# A nanobody against a ParE-like toxin domain, substitution by substitution

A glutamate stood out in this site, an acidic side chain on a helix among mostly hydrophobic neighbors. It belonged to the target, a bacterial protein with a ParE-like toxin domain from a type II toxin-antitoxin system. The binder was a nanobody of 125 residues. All structures and effects described here were computed, not measured by experiment.

Target sequence: MRTTFKKAFAQFVKKASKPLQLVIEIKVAEVCNNPRIGQQKHGDLQGVFVYKFRFNTQEYLMAYQFDHFAGVTEITWIEFSQIGPHENFYTQLKKSIRFK

Starting nanobody: EVQLLESGGGEVQPGGSLRLSCAASGFTLSSYVMSWYRQAPGKQREWVSTILRSGITVYAESVKGRFTISRDNAKNTLYLQMSSLRAEDTAVYYCAKSRRRRGIFWGAEDYYDYWGQGTLVTVKP

Co-folded model of the target and the binder:
């Protein structure tokens, strides 16, 4: 399974405090162990999954995609596209999808 | 100097079990992200499992529920317990030490600066 990170995700992690970086490592590992743990999104975000977690009373969301089409028994890739606090997350995620 | 030495490979029947070991020297194994990779003949080397500094483990879908990565910090040794082995598990297995103490890039080979020589696992047809 190949794991990749879009620029926005990698930049957020680079700027995060060390305690938050450690939590993100754990949460990325949880998603990699079970990609369906996140909430599947629809509409403008079709094919995107979002995983929510809390750290120091702040809620964070991670957006990702993976190969989940019918008949697939082995996931070969997962891509993390966005991470950030809840209050602006979907606005930023929708912008990132539009400016591909 | 950093060294990684794998052992425990061999031939096994389908459904069998093996325990691989990776003895580390020159660094504290629990201070880094440690992984197992494998390479079957004619294929690219593929990620199998990772253990983070925190002790959290991550598995490739193809081995989930059958393989268990672990470490013994007193012995400075990484393990891969393999069970319910299948023909497609036939490969040379490598342990790898991350370049950095932290990170999320365990699925990329260039994340690792040291690799063992490998140990061969053969699952008979």
């Amino acid at each position: 399974m190949r794991t990749t990170f879009k620029k926005a995700f990698a930049q957020f992690v680079k700027k995060a405090s060390k305690p938050l970086q450690l939590v993100i490592e754990i949460k990325v590992a949880e998603v990699c162990n079970n990609p369906r743990i996140g909430q599947q999104k629809h509409g403008d975000l079709q094919g995107v999954f979002v995983y929510k977690f809390r750290f120091n009373t702040q809620e964070y969301l991670m957006a990702y995609q993976f190969d989940h089409f019918a008949g697939v028994t082995e996931i070969t890739w997962i891509e993390f596209s966005q991470i950030g606090p809840h209050e602006n997350f979907y606005t930023q995620l929708k912008k990132s999808i539009r400016f591909k | 100097e950093v060294q990684l030495l794998e052992s425990g490979g061999g031939e096994v029947q389908p459904g069998g079990s093996l325990r691989l070991s990776c003895a580390a020297s020159g660094f504290t194994l629990s201070s880094y992200v440690m992984s197992w990779y494998r390479q079957a003949p004619g294929k690219q080397r593929e990620w199998v499992s990772t253990i983070l500094r925190s002790g959290i483990t991550v598995y490739a879908e193809s081995v989930k529920g059958r393989f268990t990565i672990s470490r013994d910090n007193a012995k400075n040794t990484l393990y891969l317990q393999m069970s319910s082995l299948r023909a497609e598990d036939t490969a040379v297995y490598y342990c790898a030490k991350s370049r950095r103490r932290r990170g999320i890039f365990w699925g990329a080979e260039d994340y690792y600066d040291y690799w063992g020589q490998g140990t061969l696992v053969t699952v008979k047809p």

Numbering runs sequentially along each chain and follows no antibody scheme. Target residues are always marked as such, so the glutamate is target E25, and unmarked residues belong to the binder.

In the starting model, CDR3 hydrogen-bonded to target E25 through the backbone of G103, while I104, F105 and W106 covered nearby hydrophobic surface. CDR2 lay along the stretch from target I26 to target N33, and framework residues reached target M1, N33 and E74. Each variant was compared with the baseline, meaning the best design up to that point.

## The loops around target E25

R102Y with F105V was evaluated for its effect on binding, and the prediction was unfavorable. R102 had rested on target L22, near the like charge of target K18, and F105 had lain against target F5. The variant could not be placed reliably, so its contacts were unknown. Losing the ring at 105 may have outweighed any relief from charge repulsion.

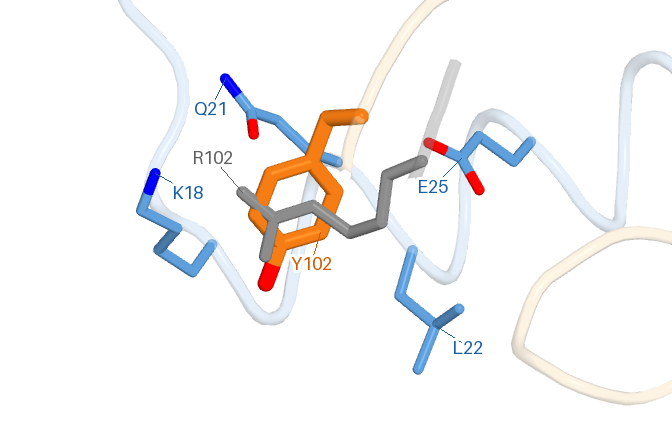
R102Y is shown near target K18, Q21, L22 and E25, with the old side chain in gray, the new one in orange and target residues in blue. Only one of the repeated predictions is pictured each time, with dashes for its possible hydrogen bonds; some don't hold up in repeat predictions, and the text doesn't count them.

For binding, L52Y with S54M was predicted to be detrimental. L52 had only grazed target E25 and A29, and S54 had no lasting contact. No trustworthy binding mode emerged, perhaps because this part of CDR2 lacked room for two larger side chains.

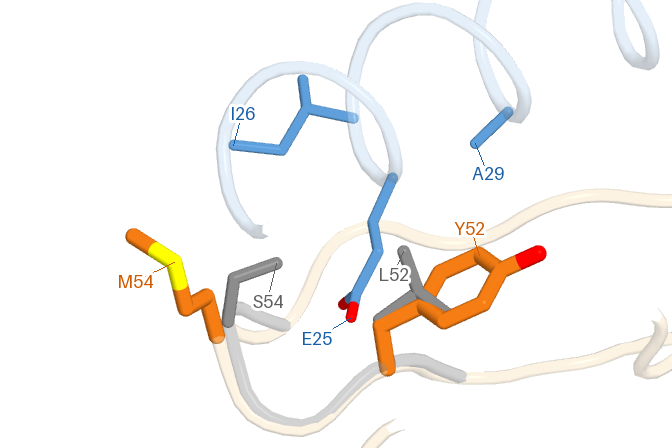
L52Y and S54M are shown by target E25, I26 and A29, with the variant laid onto the earlier design's pose.

With V33H and I56V, the modelled interface was likely far better than the baseline's. V33 in CDR1 had made no steady contact, whereas histidine, with its polar ring, formed a hydrogen bond to target E25. The shorter V56 still met target I26, although I104 lost its contact with target V28. The new bond was a plausible source of the gain, but the substitutions were not tested separately. Both entered the baseline.

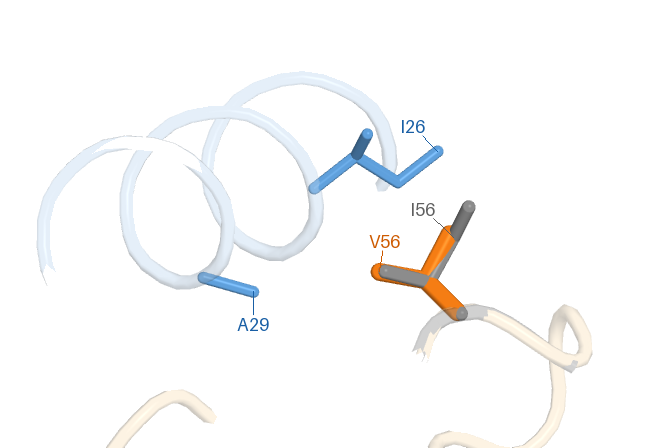
I56V is shown beside target I26 and A29.

Per the model, V56Q with V58W probably impaired recognition of the target. V56 had rested on target I26, and V58 on target A29, C32 and N33. The nanobody now adopted a different pose, with Q56 hydrogen-bonded to target N33 and W58 spread over target T3, F5, E25, V28 and A29. The tryptophan thus occupied surface that CDR3 had used, which suggested that its broad contact displaced a better arrangement.

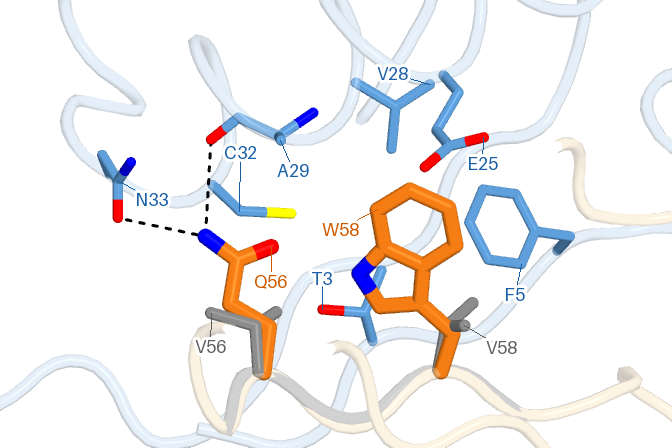
V58W and V56Q are shown with target T3, F5, E25, V28, A29, C32 and N33, with the old binder laid onto the new pose.

## CDR3 and the hydrophobic patch

R102G with I104L received a favorable prediction for binding. Glycine removed a positive charge from beside target K18 and only brushed target E25. L104 kept the isoleucine's contacts with target F5, F9, V13 and E25 and added target I24 and V28, possibly because leucine branches farther from the backbone. In CDR2, R53 gained a salt bridge to target E25 and S54 settled against target I26. Either substitution could have contributed, and both were carried forward.

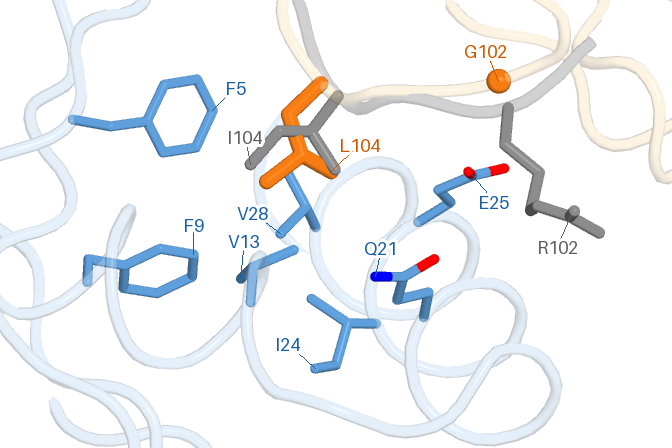
I104L and R102G are shown among target F5, F9, V13, Q21, I24, E25 and V28.

H33N with W106F was expected to be strongly detrimental to binding. In this baseline H33 touched target E25 only lightly, as did the asparagine that replaced it. The clearer change was at 106, where tryptophan had covered target V28 and A29 but phenylalanine met target C32. Uncovering that part of the helix may have been costly, despite a new contact between W47 and target M1.

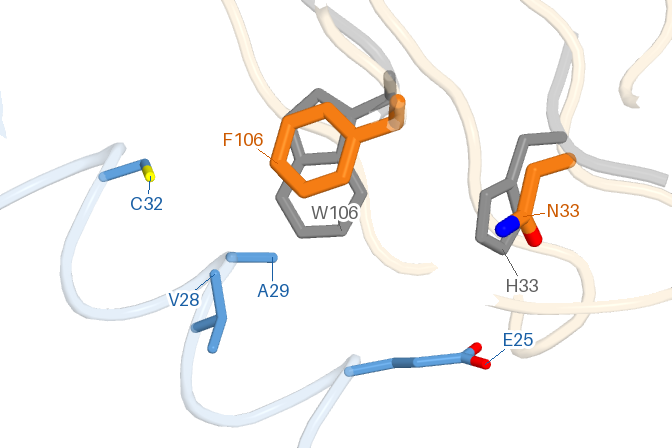
W106F and H33N are shown with target E25, V28, A29 and C32.

The computed interface for V56I with W106F was likely far worse than that of the baseline. I56 still lay on target I26, and this time F106 stayed on target V28 and A29, although L104 lost target V28. Such modest changes did not explain the size of the drop. The smaller ring was a suspect because the previous variant shared it.

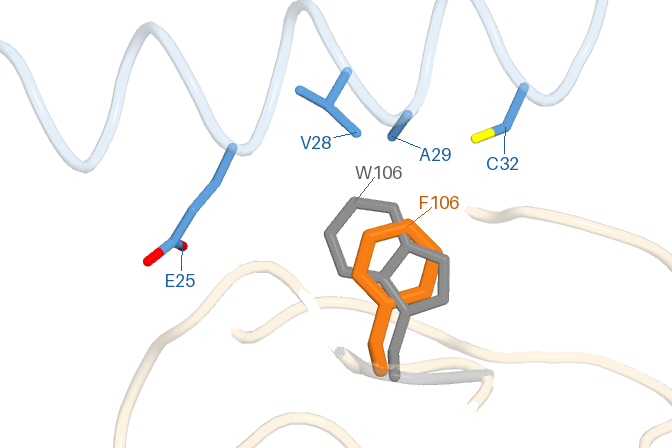
W106F is shown against target E25, V28, A29 and C32.

According to the model, H33Y with V58N probably impaired recognition severely. H33 had been at the fringe of target E25 and V58 had rested on target A29, but the variant had no dependable pose. Tyrosine may have been too bulky at 33, and a polar amide would be a poor partner for the methyl group of an alanine.

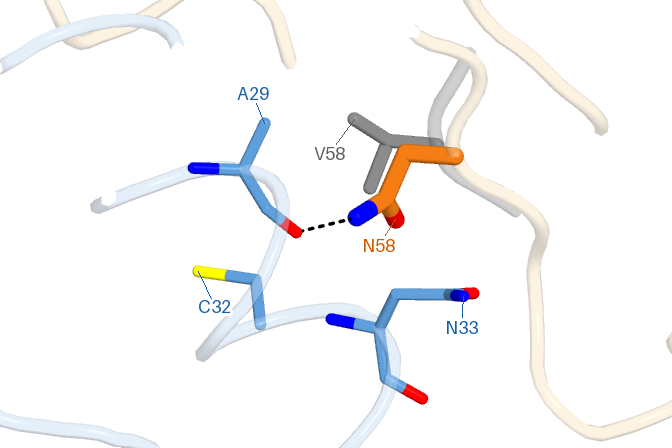
V58N is shown near target A29, C32 and N33.

Y59Q with F105Y was evaluated for binding, and the computed call was favorable. The backbone of Y59 had hydrogen-bonded to target N33, which Q59 scarcely reached. Y105 lay against target F5 as the phenylalanine had, preserving an aromatic pairing. These contacts offered no clear reason for the improvement. Both substitutions joined the baseline.

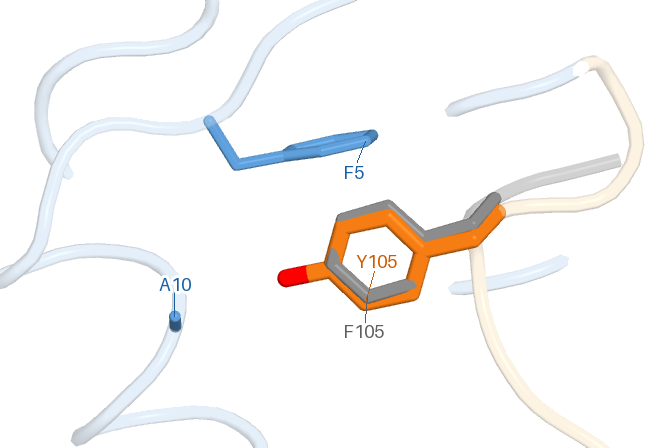
F105Y is shown beside target F5 and A10.

## CDR2 and CDR3 along the target helix

For predicted binding, S54L with G103K was highly detrimental. S54 had sat against target I26, and the backbone of G103 had bonded to target E25. The variant could not be docked with confidence. Lysine might seem a natural partner for glutamate, but glycine permits close approaches and backbone angles that other residues resist, and leucine may also have crowded position 54.

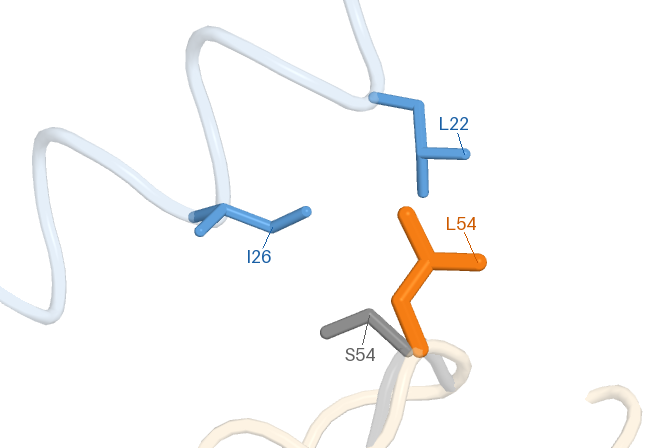
S54L is shown by target L22 and I26, with the variant laid onto the earlier design's pose.

G102E with L104S gave a predicted interface likely much poorer than the baseline's. G102 had hardly met target E25, whereas L104 had been nestled among target F5, F9, V13, E25 and V28. No reliable pose was found. Small, polar serine presumably left that patch unfilled, and the new glutamate may have been repelled by target E25.

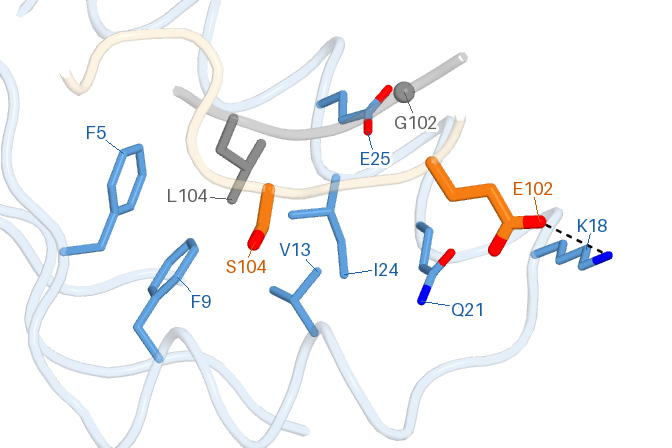
L104S and G102E are shown with target F5, F9, V13, K18, Q21, I24 and E25.

In the model, V56T with W106L probably weakened recognition greatly. The nanobody took a different pose, in which position 56 traded its packing on target I26 for a glancing touch of target L22, and position 106 moved from target V28 and A29 to target E25. Threonine resembles valine in shape but is more polar, and leucine lacks the broad face of tryptophan, so either could have loosened the hold on the helix.

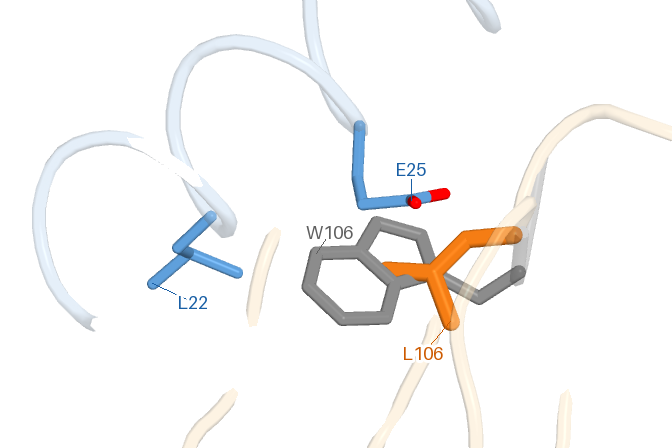
W106L is shown near target L22 and E25, with the old binder laid onto the new pose.

L52P with R53Q drew a strongly unfavorable prediction for binding. L52 had leaned on target E25, while R53 had lain along target L22 and paired its charge with target E25. The variant's placement was too uncertain to read. Glutamine cannot form that salt bridge, and proline may have distorted the start of CDR2.

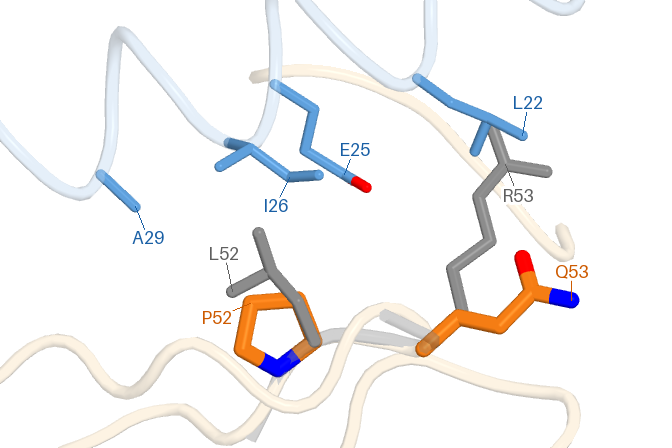
R53Q and L52P are shown with target L22, E25, I26 and A29.

R53H with L104F was modelled as very detrimental to binding. H53 made no steady contact, giving up both target L22 and the salt bridge. F104 met target V13, I24 and E25 but no longer target F5, F9 or V28. The pose shifted, parting S54 from target I26 and V58 from target A29. Histidine may have lacked the reach and charge of arginine, and the rigid ring may have fitted the leucine's space poorly.

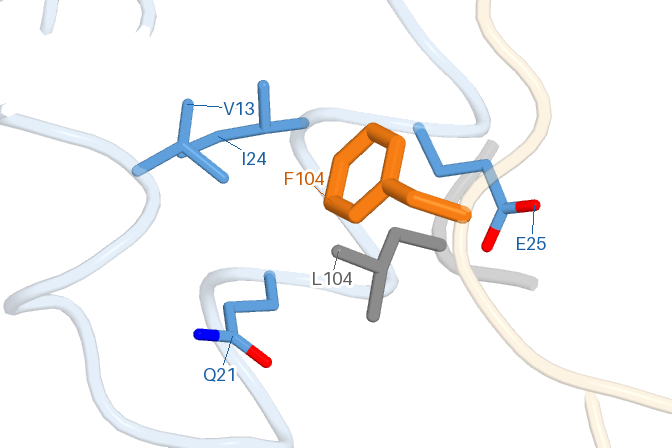
L104F is shown by target V13, Q21, I24 and E25, with the old binder laid onto the new pose.

## CDR1 and the CDR3 loop

With H33V and I104 restored by L104I, the computed interface was likely far inferior to the baseline's. V33 lost the histidine's light touch on target E25, and I104 kept target F5, F9, V13 and E25 but missed target V28. R53 also left target L22, while Q59 gained a backbone hydrogen bond to target N33. This return to two starting residues suggested that H33, L104 or both mattered more than their small contact differences implied.

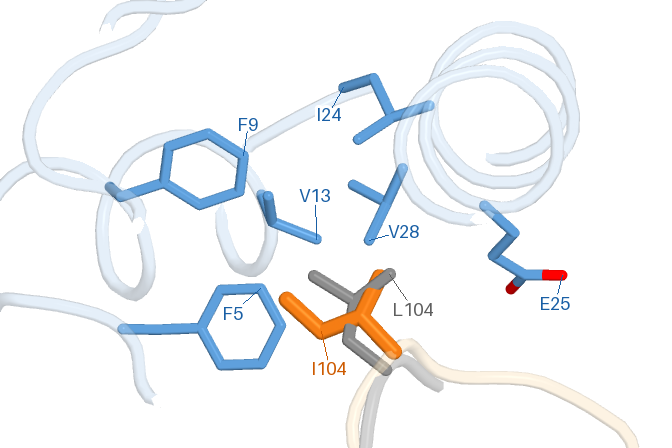
L104I is shown among target F5, F9, V13, I24, E25 and V28.

Per the model, G103H with L104W probably did severe harm to recognition. The original pair had supplied a backbone bond to target E25 and the packing around target F5, F9, V13 and V28. The variant yielded no credible pose, possibly because adjacent bulky rings could not fit where the loop ran so close to the target.

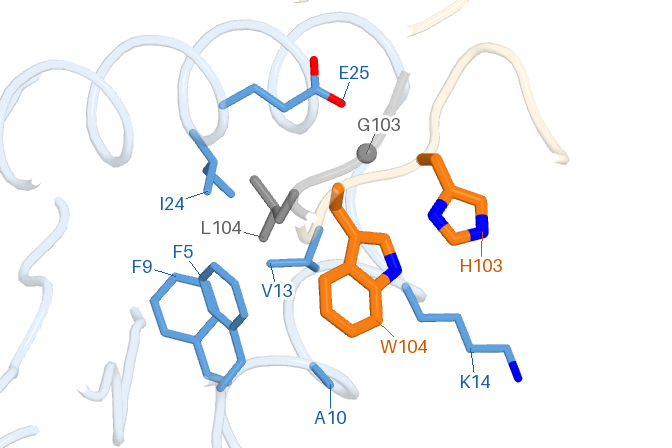
L104W and G103H are shown with target F5, F9, A10, V13, K14, I24 and E25.

H33F with G102E was assessed for binding, and the prediction was strongly unfavorable. F33 lost the faint contact with target E25, and E102 only skimmed target Q21 and E25, little more than glycine had done. The contacts alone did not account for so large an effect. Removing a hydrogen-bond donor and adding a negative charge may both have made the surroundings less suitable for target E25.

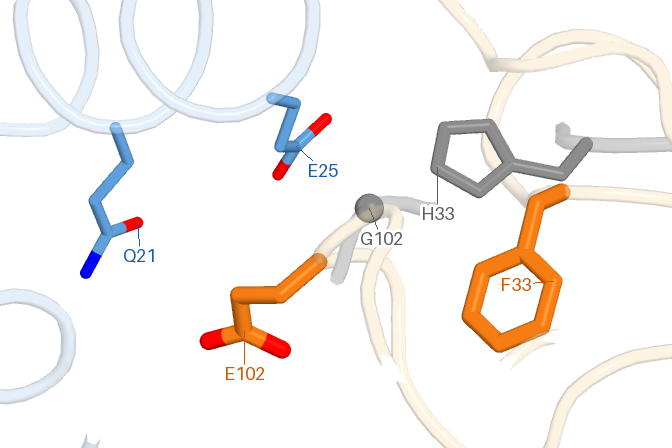
G102E and H33F are shown near target Q21 and E25.

For binding, H33T with W106F was predicted to be highly detrimental. H33 had brushed target E25 and W106 had covered target V28 and A29, but neither replacement held a steady contact. The pose shifted, and L52 came away from target E25. The smaller side chains may have been unable to keep the loops seated on the helix.

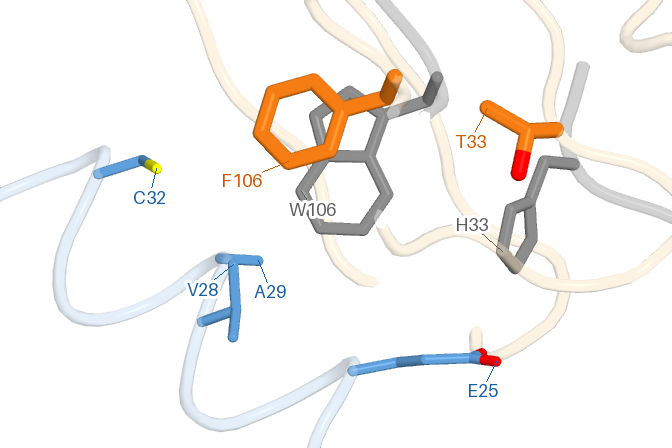
W106F and H33T are shown with target E25, V28, A29 and C32.

## The whole interface

The best design overall was the baseline established by Y59Q and F105Y, which also carried V33H, I56V, R102G and I104L. Its interface was modelled with confidence, and its predicted binding was far better than that of the starting nanobody.

Final nanobody: EVQLLESGGGEVQPGGSLRLSCAASGFTLSSYHMSWYRQAPGKQREWVSTILRSGVTVQAESVKGRFTISRDNAKNTLYLQMSSLRAEDTAVYYCAKSRRRGGLYWGAEDYYDYWGQGTLVTVKP

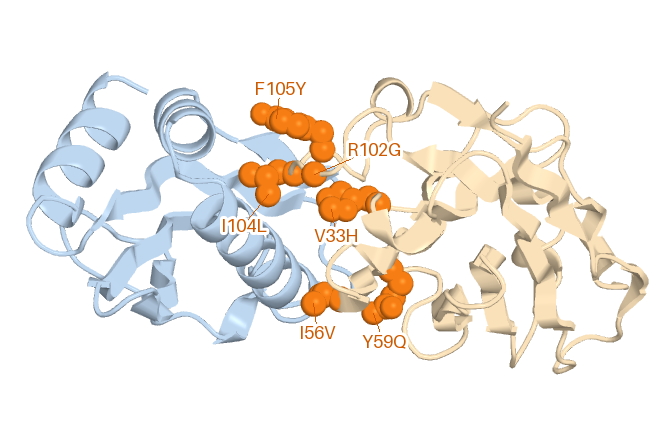
The final complex is shown with the target in pale blue, the binder in pale orange and the side chains that differ from the start as orange spheres.

Because substitutions came in pairs, preferences at single positions remained inferences. Around target E25, the predictions favored arginine at 53 for a salt bridge, glycine at 103 for a backbone hydrogen bond, and leucine at 52 for packing. They also favored histidine at 33, despite its faint final contact, and small, uncharged glycine at 102.

On the hydrophobic surface, they favored leucine at 104 among target F5, F9, V13 and V28, an aromatic ring at 105 against target F5, and tryptophan at 106 over target V28 and A29. Compact side chains suited the CDR2 edge, with S54 and V56 on target I26 and V58 on target A29. The hydrogen bonds from T57 and K64 to target N33, and the contact of E61 with target E74, completed the interface, but those positions were never varied.

The predictions went against variants that added bulk at 54 or 103, put polar residues at 56 or 58, placed an acid at 102, shrank W106, or replaced H33, R53 or L104. Overall, they favored polar and positive partners for the target's glutamate, surrounded by hydrophobic side chains matched closely in size and shape to the neighboring surface.